User: How does this antibody Fv sit on its target, nucleoside diphosphate kinase from Megamimivirinae?

Target: MQRTLVLIKPDAFERSLVAEIMGRIEKKNFKIVSMKFWSKAPRNLIEQHYKEHSEQSYFNDNCDFMVSGPIISIVYEGTDAISKIRRLQGNILTPGTIRGDLANDIRENLIHASDSEDSAVDEISIWFPETKMETDN

Starting design: VH: EVQLVQSGAEVKKPGSSVKVSCKASGYFGKYVYLHWVRQAPGQGLEWIGEISSYYGDINYNQKFKDRATLTVDKSTSTAYMELSSLRSEDTAVYYCARLVDEDERYSIEEIWGQGTLVTVSS VL: DIQMTQSPSSVSASVGDRVTITCKASQGTSYSAAWYQQKPGKSPKLLIYAASNLASGVPSRFSDSGSGTDFTLTISSLQPEDFATYFCQQAFGVPATFGGGTKVEIK

Computed backbone of the complex, before any changes:
Amino acid sequence: MQRTLVLIKPDAFERSLVAEIMGRIEKKNFKIVSMKFWSKAPRNLIEQHYKEHSEQSYFNDNCDFMVSGPIISIVYEGTDAISKIRRLQGNILTPGTIRGDLANDIRENLIHASDSEDSAVDEISIWFPETKMETDN
Amino acid sequence: EVQLVQSGAEVKKPGSSVKVSCKASGYFGKYVYLHWVRQAPGQGLEWIGEISSYYGDINYNQKFKDRATLTVDKSTSTAYMELSSLRSEDTAVYYCARLVDEDERYSIEEIWGQGTLVTVSS
Amino acid sequence: DIQMTQSPSSVSASVGDRVTITCKASQGTSYSAAWYQQKPGKSPKLLIYAASNLASGVPSRFSDSGSGTDFTLTISSLQPEDFATYFCQQAFGVPATFGGGTKVEIK
């Protein structure tokens, strides 16, 4: 069993797509382990989440977007959860994926999912520090 | 850095099958979709379907669902598209394409194979 | 399936001219039209995706506009290397579909 971090982004709330996105993930039989609603995420958490991009020209604009409205942080668990949820996230040019079917833009793209085991551990620790590093392989 | 190399041109008779390969020169990537698209001579592009590189999740264009089969061999980093019951209308260049979304970089990288001409004639 | 009707089928223009290519979707789509360039004997190349995002290395003379059913690609000042066929694409749900293409010929 593997855990991954998902963020439902502010544009999903604005466009009333939260239930649709979570429903697509649930239909793939992934369990919600932890979930937090943030009416406005603390900017320092968003900056920690995106710290590997802090030198990029788009960093501040991305952080501005992520604090512009509500988000949900979620830990999902299941077999190959990192790779399977990342594939379900997809991209705006791949029909049948969350982003392909629903996203209007590359910046405002509805969802974040961890892209590796190392990222998942780090991102879970940022958004759910109370869970500590539990065994979950 | 990743390149997609497709198998060579083929000439086929109506009613037969063709299997086109698409080999990545390096690692496929776990989170990548491979798209198959064809182009009849002098015509536009037609999407056949997509397959995920690691687990093999597939979406087909319904037009091809009964005749097309997409597969991936992870050990050789090679994707395959097989089309059965060939007709003259299936004469086309067949392309594979890899799409990578650099989520935090706000860009899409798109890499295409060189194309494979399949000619169906009696 | 959503059909993409592209016009004109060809255009002949001089270097420096402004060229506009249109696509009409058979049903309303999201804002997610994409545009491709294809030179003879070559694979297609992504130019523009998702609300006017230029692909890597694409010059700023390329732009798009439109929503709902009507989309345009504009080349603001045609260059010799822009001789190619251009395709629009939509990927709103399965299947993805492309326009019929527009051949741009440089005099």
């Amino acid at each position: 069993m593997q855990r991954t971090l998902v963020l439902i982004k502010p544009d999903a709330f604005e466009r009333s797509l939260v239930a649709e996105i979570m429903g697509r993930i649930e239909k793939k039989n992934f369990k919600i382990v932890s979930m937090k609603f943030w009416s406005k995420a603390p900017r320092n958490l968003i900056e920690q989440h995106y710290k590997e991009h802090s030198e990029q020209s788009y960093f501040n604009d991305n952080c501005d977007f992520m604090v512009s409205g509500p988000i949900i942080s979620i830990v999902y668990e299941g077999t190959d959860a990192i790779s399977k949820i990342r594939r379900l996230q997809g991209n705006i040019l791949t029909p049948g994926t969350i982003r392909g079917d629903l996203a209007n833009d590359i910046r405002e793209n509805l969802i974040h999912a961890s892209d590796s085991e190392d990222s998942a551990v780090d991102e879970i620790s940022i958004w759910f520090p109370e869970t500590k590093m539990e065994t979950d392989n | 850095e990743v390149q997609l190399v497709q198998s060579g041109a083929e000439v086929k008779k109506p009613g037969s099958s063709v299997k086109v390969s698409c080999k990545a020169s390096g690692y496929f990537g776990k989170y990548v979709y491979l798209h198959w698209v064809r182009q009849a001579p002098g015509q536009g592009l037609e999407w056949i379907g997509e397959i995920s590189s690691y687990y093999g999740d597939i979406n087909y264009n319904q037009k091809f669902k009964d005749r097309a089969t997409l597969t991936v061999d992870k050990s050789t980093s090679t994707a395959y598209m097989e089309l059965s019951s060939l007709r003259s209308e299936d004469t086309a260049v067949y392309y594979c394409a890899r799409l990578v979304d650099e989520d935090e970089r706000y860009s899409i990288e798109e890499i295409w194979g060189q194309g494979t001409l399949v000619t169906v004639s009696s | 399936d959503i059909q993409m009707t592209q016009s004109p089928s060809s255009v002949s223009a001089s270097v420096g001219d402004r060229v506009t290519i249109t696509c009409k979707a058979s049903q309303g789509t999201s804002y997610s039209a994409a545009w491709y360039q294809q030179k003879p004997g070559k694979s297609p190349k992504l130019l523009i995706y998702a609300a006017s995002n230029l692909a890597s290395g694409v010059p700023s003379r390329f732009s798009d506009s439109g929503s709902g059913t009507d989309f345009t690609l504009t080349i603001s000042s045609l260059q010799p290397e822009d001789f190619a066929t251009y395709f629009c694409q939509q990927a709103f749900g399965v299947p993805a579909t492309f326009g019929g293409g527009t051949k741009v010929e440089i005099k």

Model: All structures and binding effects here are computed, not measured. Numbering is sequential along each chain; H: and L: mark the antibody's heavy and light chains, and unprefixed residues are the target's.

Both chains close around the target loop carrying Ile92, Leu93, Thr94 and Pro95. CDR-H1 and CDR-H2 also meet the helix bearing Arg87, while CDR-H3 forms salt bridges with Arg99 and reaches Tyr58. This design is our first running best.

User: What does tryptophan in place of L:Gly93 do?

Model: This CDR-L3 glycine only grazes Pro95, Gly100 and Asp101. The mutant is a poorer predicted binder. It yields no reliable pose, so crowding by the large ring is only a possible explanation.

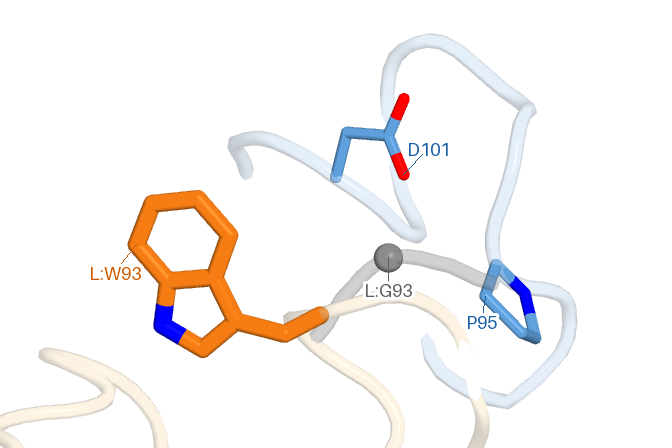
Tryptophan (orange) in place of L:Gly93 (gray), with the target's Pro95 and Asp101 in blue. Here and below, any dashes link polar atoms that lie close in one sampled model; the discussion ignores those that don't recur across predictions.

User: And leucine in place of L:Val94?

Model: The valine, also in CDR-L3, rests against Pro95. Leucine is predicted to weaken binding greatly. Its contacts are uncertain, but a longer side chain may fit poorly where compact valine meets the proline ring.

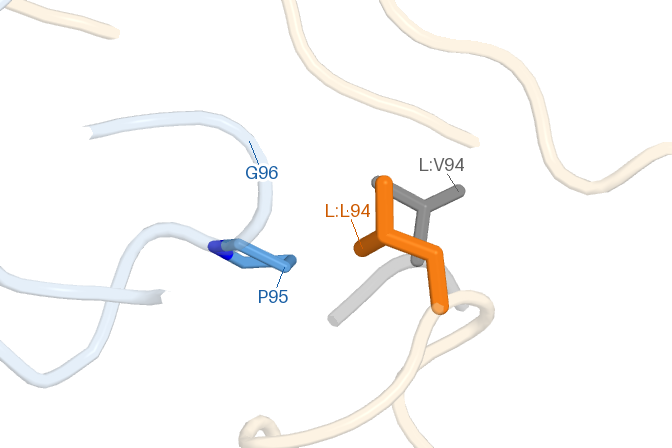
Leucine in place of L:Val94, overlaid on the earlier design's pose beside Pro95 and Gly96.

User: What about glutamine in place of H:Asp57?

Model: This CDR-H2 aspartate forms a salt bridge with Arg87. The calculation disfavors the substitution. No dependable structure emerges, though losing the negative charge opposite the arginine is a plausible cause.

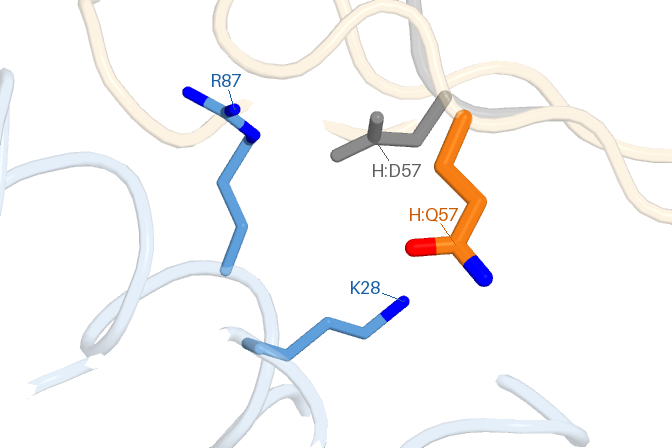
Glutamine in place of H:Asp57, overlaid on the earlier design's pose with Lys28 and Arg87.

User: How does tyrosine in place of L:Gly93 fare?

Model: Again the glycine's light contacts with Pro95, Gly100 and Asp101 are in play. Tyrosine is expected to hurt. The pose is unresolved, but the two aromatic mutants together suggest there is little room here.

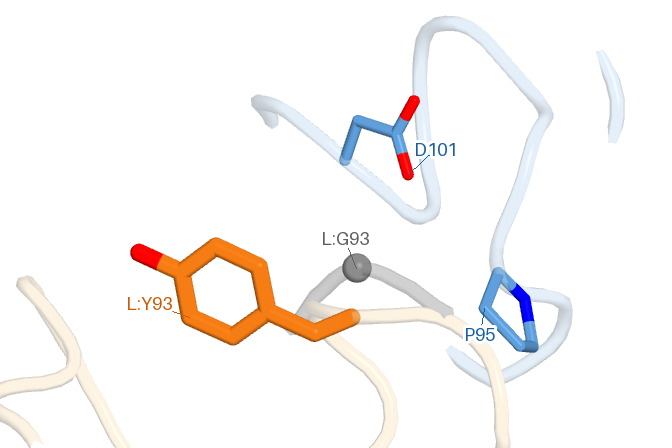
Tyrosine in place of L:Gly93, near Pro95 and Asp101.

User: And leucine in place of L:Asn53?

Model: In CDR-L2, this asparagine hydrogen-bonds to Asp105 and lies against Ile106. The mutant is probably a poorer predicted binder, so the starting design remains the running best. There is no trustworthy pose to inspect, but leucine's side chain cannot supply that hydrogen bond, which may matter.

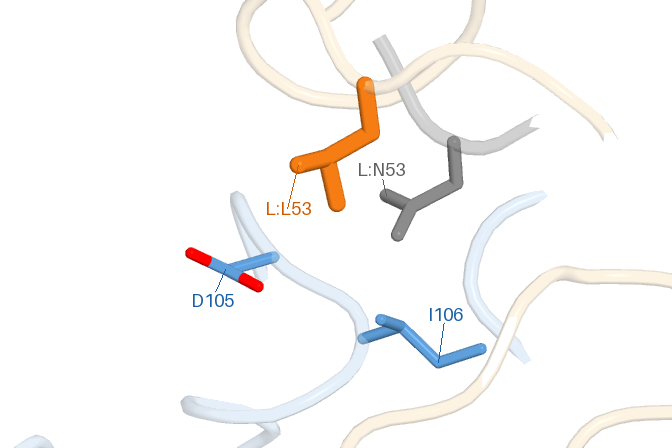
Leucine in place of L:Asn53, with Asp105 and Ile106.

User: What happens with glutamate in place of H:Ser52?

Model: The CDR-H2 serine sits against Arg87. Glutamate is predicted to strengthen binding greatly, and this mutant becomes the running best.

The new side chain only brushes Arg87, with no salt bridge. Nearby, H:Tyr31 takes over packing against Arg87 from H:Tyr33. Farther off, H:Glu104 gains a backbone hydrogen bond to His53 but approaches the like-charged Asp115. Extra negative charge near the arginine may help, although the contacts do not explain so large a gain.

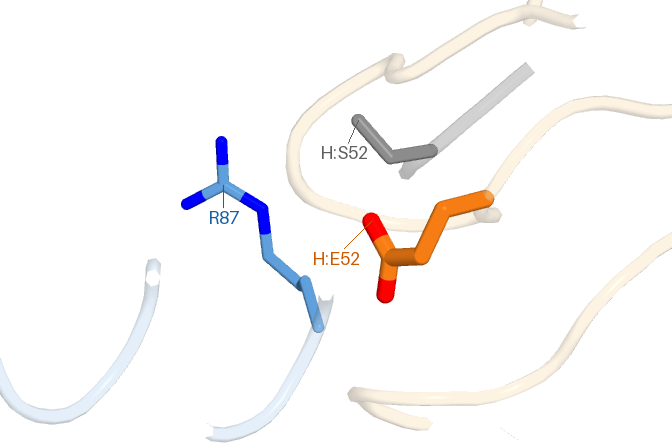
Glutamate in place of H:Ser52, beside Arg87.

User: What about tyrosine in place of L:Val94?

Model: The valine still leans on Pro95. Tyrosine is predicted to be deleterious. It hardly reaches the proline, and L:Ala91 also loses contact there, despite a new hydrogen bond from H:Asn59 to the Pro95 backbone. As with leucine, a larger side chain seems to spoil a close fit.

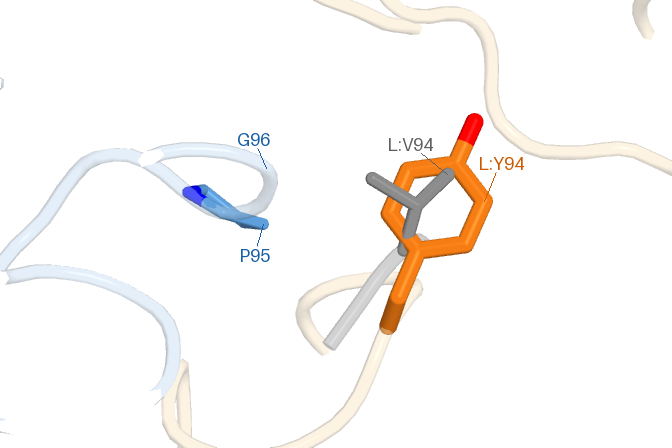
Tyrosine in place of L:Val94, with Pro95 and Gly96.

User: And leucine in place of H:His35?

Model: This CDR-H1 histidine touches Thr94 and hydrogen-bonds to it. The substitution is predicted to be neutral and is not kept. Leucine makes no lasting target contact, and H:Tyr33 loses its hydrogen bond to the Arg87 backbone, while H:Asn59 gains one to the Pro95 backbone. The histidine's bond may be dispensable, or its loss offset.

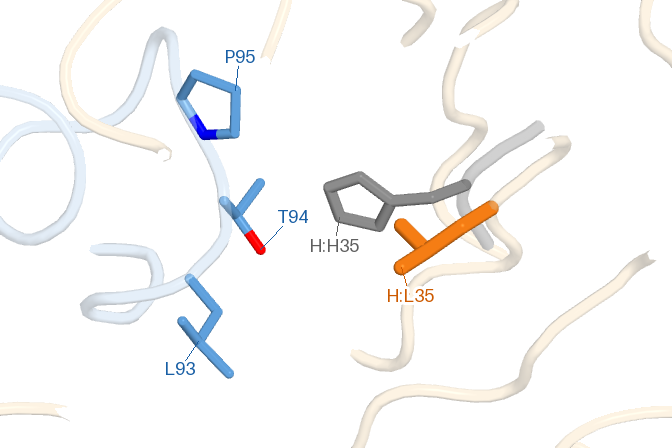
Leucine in place of H:His35, with Leu93, Thr94 and Pro95.

User: How does leucine in place of L:Ala91 compare?

Model: The CDR-L3 alanine contacts Leu93 and Pro95. This mutant is a better predicted binder and takes over as the running best. Leucine keeps both partners, probably filling the hydrophobic space beside them more completely. Other contacts shift too, with H:Asp101 now meeting Ile106 and L:Tyr49 leaving Leu93.

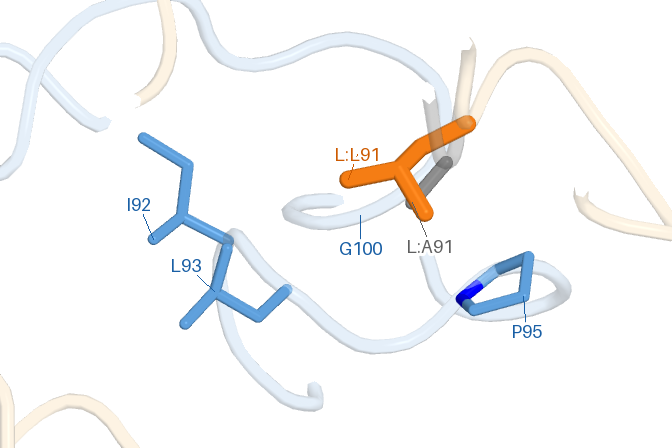
Leucine in place of L:Ala91, with Ile92, Leu93, Pro95 and Gly100.

User: What does arginine in place of H:Tyr106 do?

Model: This CDR-H3 tyrosine nestles among Tyr58, Asn62, Ile106 and Arg107, hydrogen-bonding to Asn62. Predicted binding is about unchanged, so tyrosine stays. Arginine retains the Tyr58 and Arg107 contacts and adds a salt bridge to Asp61. That gain may be cancelled by losing Asn62 and Ile106 and by placing a positive charge near Arg107.

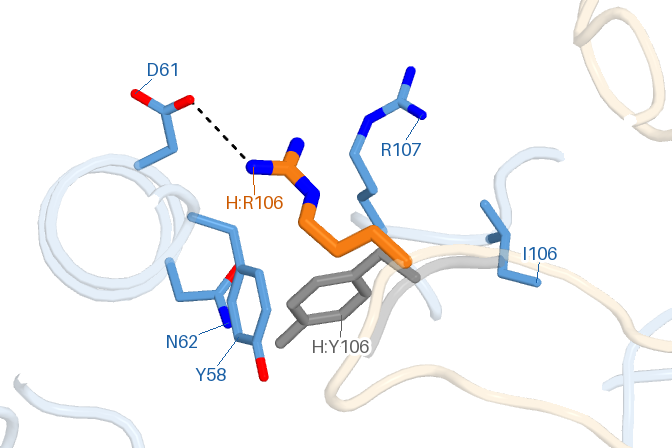
Arginine in place of H:Tyr106, with Tyr58, Asp61, Asn62, Ile106 and Arg107.

User: And lysine in place of L:Tyr31?

Model: The CDR-L1 tyrosine lies against Leu102 and Asn104. Lysine is favored by the calculation and joins the running best.

It hydrogen-bonds to the backbones of Ile92, Arg99, Gly100 and Ala103, and runs alongside Gly100, Asp101 and Leu102. Its neighbors L:Ser30 and L:Ser32 gain hydrogen bonds to Asn104. Backbone carbonyl oxygens carry partial negative charge, so a cluster of them likely suits lysine's flexible chain and positive tip.

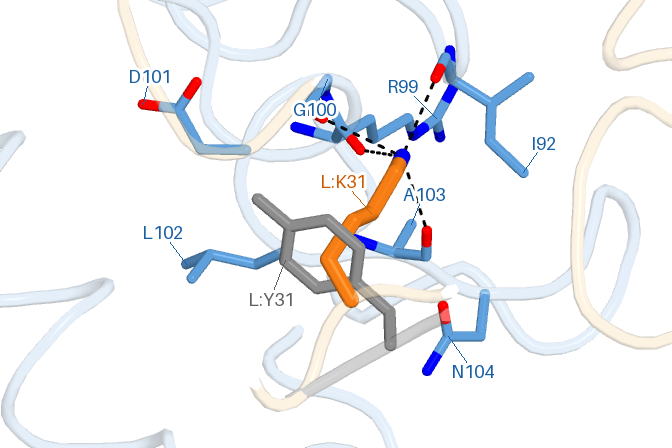
Lysine in place of L:Tyr31, with Ile92 and the stretch from Arg99 to Asn104.

User: What about aspartate in place of H:Tyr33?

Model: This CDR-H1 tyrosine hydrogen-bonds to the Arg87 backbone and presses on Thr94. Aspartate is expected to hurt badly.

It does form a salt bridge with Arg87 and hydrogen bonds to Asn91 and Thr94. However, H:Tyr31 and H:Tyr55 both lose their packing against Arg87. The new polar bonds may not repay the lost aromatic contacts and the cost of burying another acid near H:Glu50, H:Glu52 and H:Asp57.

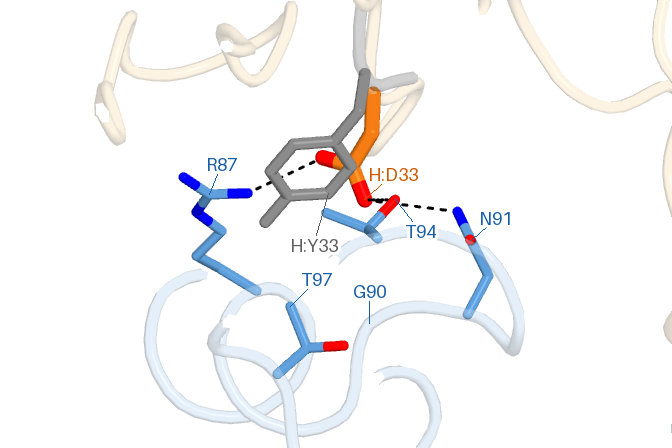
Aspartate in place of H:Tyr33, with Arg87, Gly90, Asn91, Thr94 and Thr97.

User: How does isoleucine in place of H:Leu99 fare?

Model: The CDR-H3 leucine touches Leu93. The calculation shows no real preference, and the running best stands. Isoleucine meets Leu93 too, suggesting that either hydrophobic shape serves, although L:Lys31 loses some contacts.

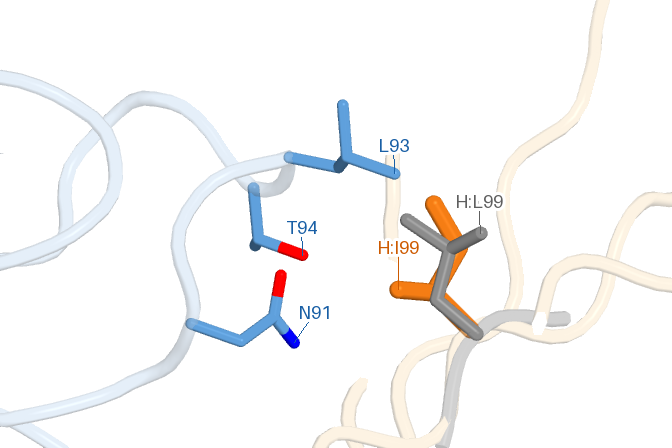
Isoleucine in place of H:Leu99, with Asn91, Leu93 and Thr94.

User: And glutamate in place of H:Asp57?

Model: The aspartate still pairs with Arg87. Glutamate is predicted to be neutral and is not carried forward. The salt bridge survives. Taken with the glutamine mutant, this suggests that charge matters more than length here.

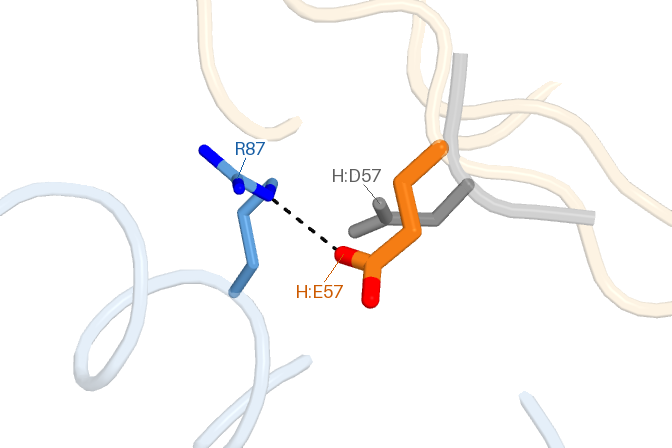
Glutamate in place of H:Asp57, beside Arg87.

User: What happens with serine in place of H:Tyr55?

Model: This CDR-H2 tyrosine covers Ser83 and Arg87. Serine is predicted to weaken binding. It has no persistent contact with the target, probably because it is too short to reach the helix.

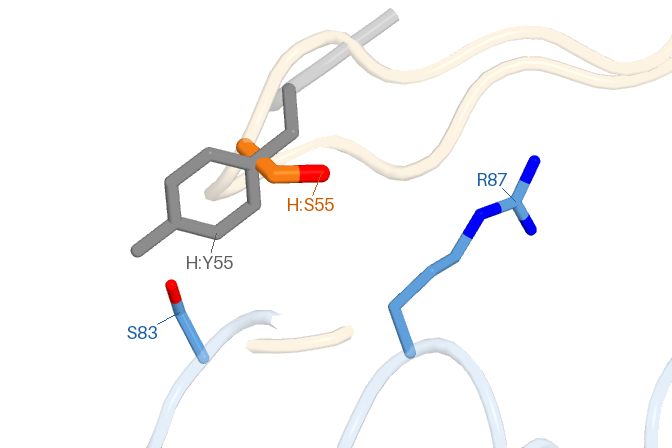
Serine in place of H:Tyr55, with Ser83 and Arg87.

User: Which design comes out best overall?

Model: The one combining glutamate in place of H:Ser52, leucine in place of L:Ala91 and lysine in place of L:Tyr31. It is a far better predicted binder than the start, with a confidently modelled interface.

Its sequence: VH: EVQLVQSGAEVKKPGSSVKVSCKASGYFGKYVYLHWVRQAPGQGLEWIGEIESYYGDINYNQKFKDRATLTVDKSTSTAYMELSSLRSEDTAVYYCARLVDEDERYSIEEIWGQGTLVTVSS VL: DIQMTQSPSSVSASVGDRVTITCKASQGTSKSAAWYQQKPGKSPKLLIYAASNLASGVPSRFSDSGSGTDFTLTISSLQPEDFATYFCQQLFGVPATFGGGTKVEIK

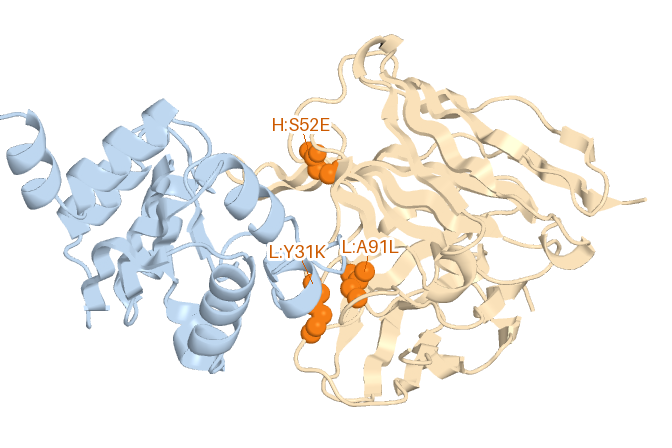
The final complex, with the target pale blue, the antibody pale orange and side chains that differ from the start as orange spheres.

User: So what does this target want from a binder?

Model: Around Leu93 and Pro95, the predictions favor hydrophobic side chains of well-matched size: leucine at L:91, compact valine at L:94, and leucine or isoleucine at H:99. Around Arg87, they favor acids and aromatics together, with glutamate at H:52, either acid at H:57, and tyrosines at H:33 and H:55. Lysine at L:31 suits the target's backbone from Arg99 to Ala103, and asparagine at L:53 is probably worth keeping opposite Asp105. There is some latitude at H:35 and H:106.

The predictions argue against aromatic bulk at L:93, enlarging L:Val94, neutralizing H:Asp57, and trading H:Tyr33 or H:Tyr55 for a small polar residue, even one that adds a salt bridge.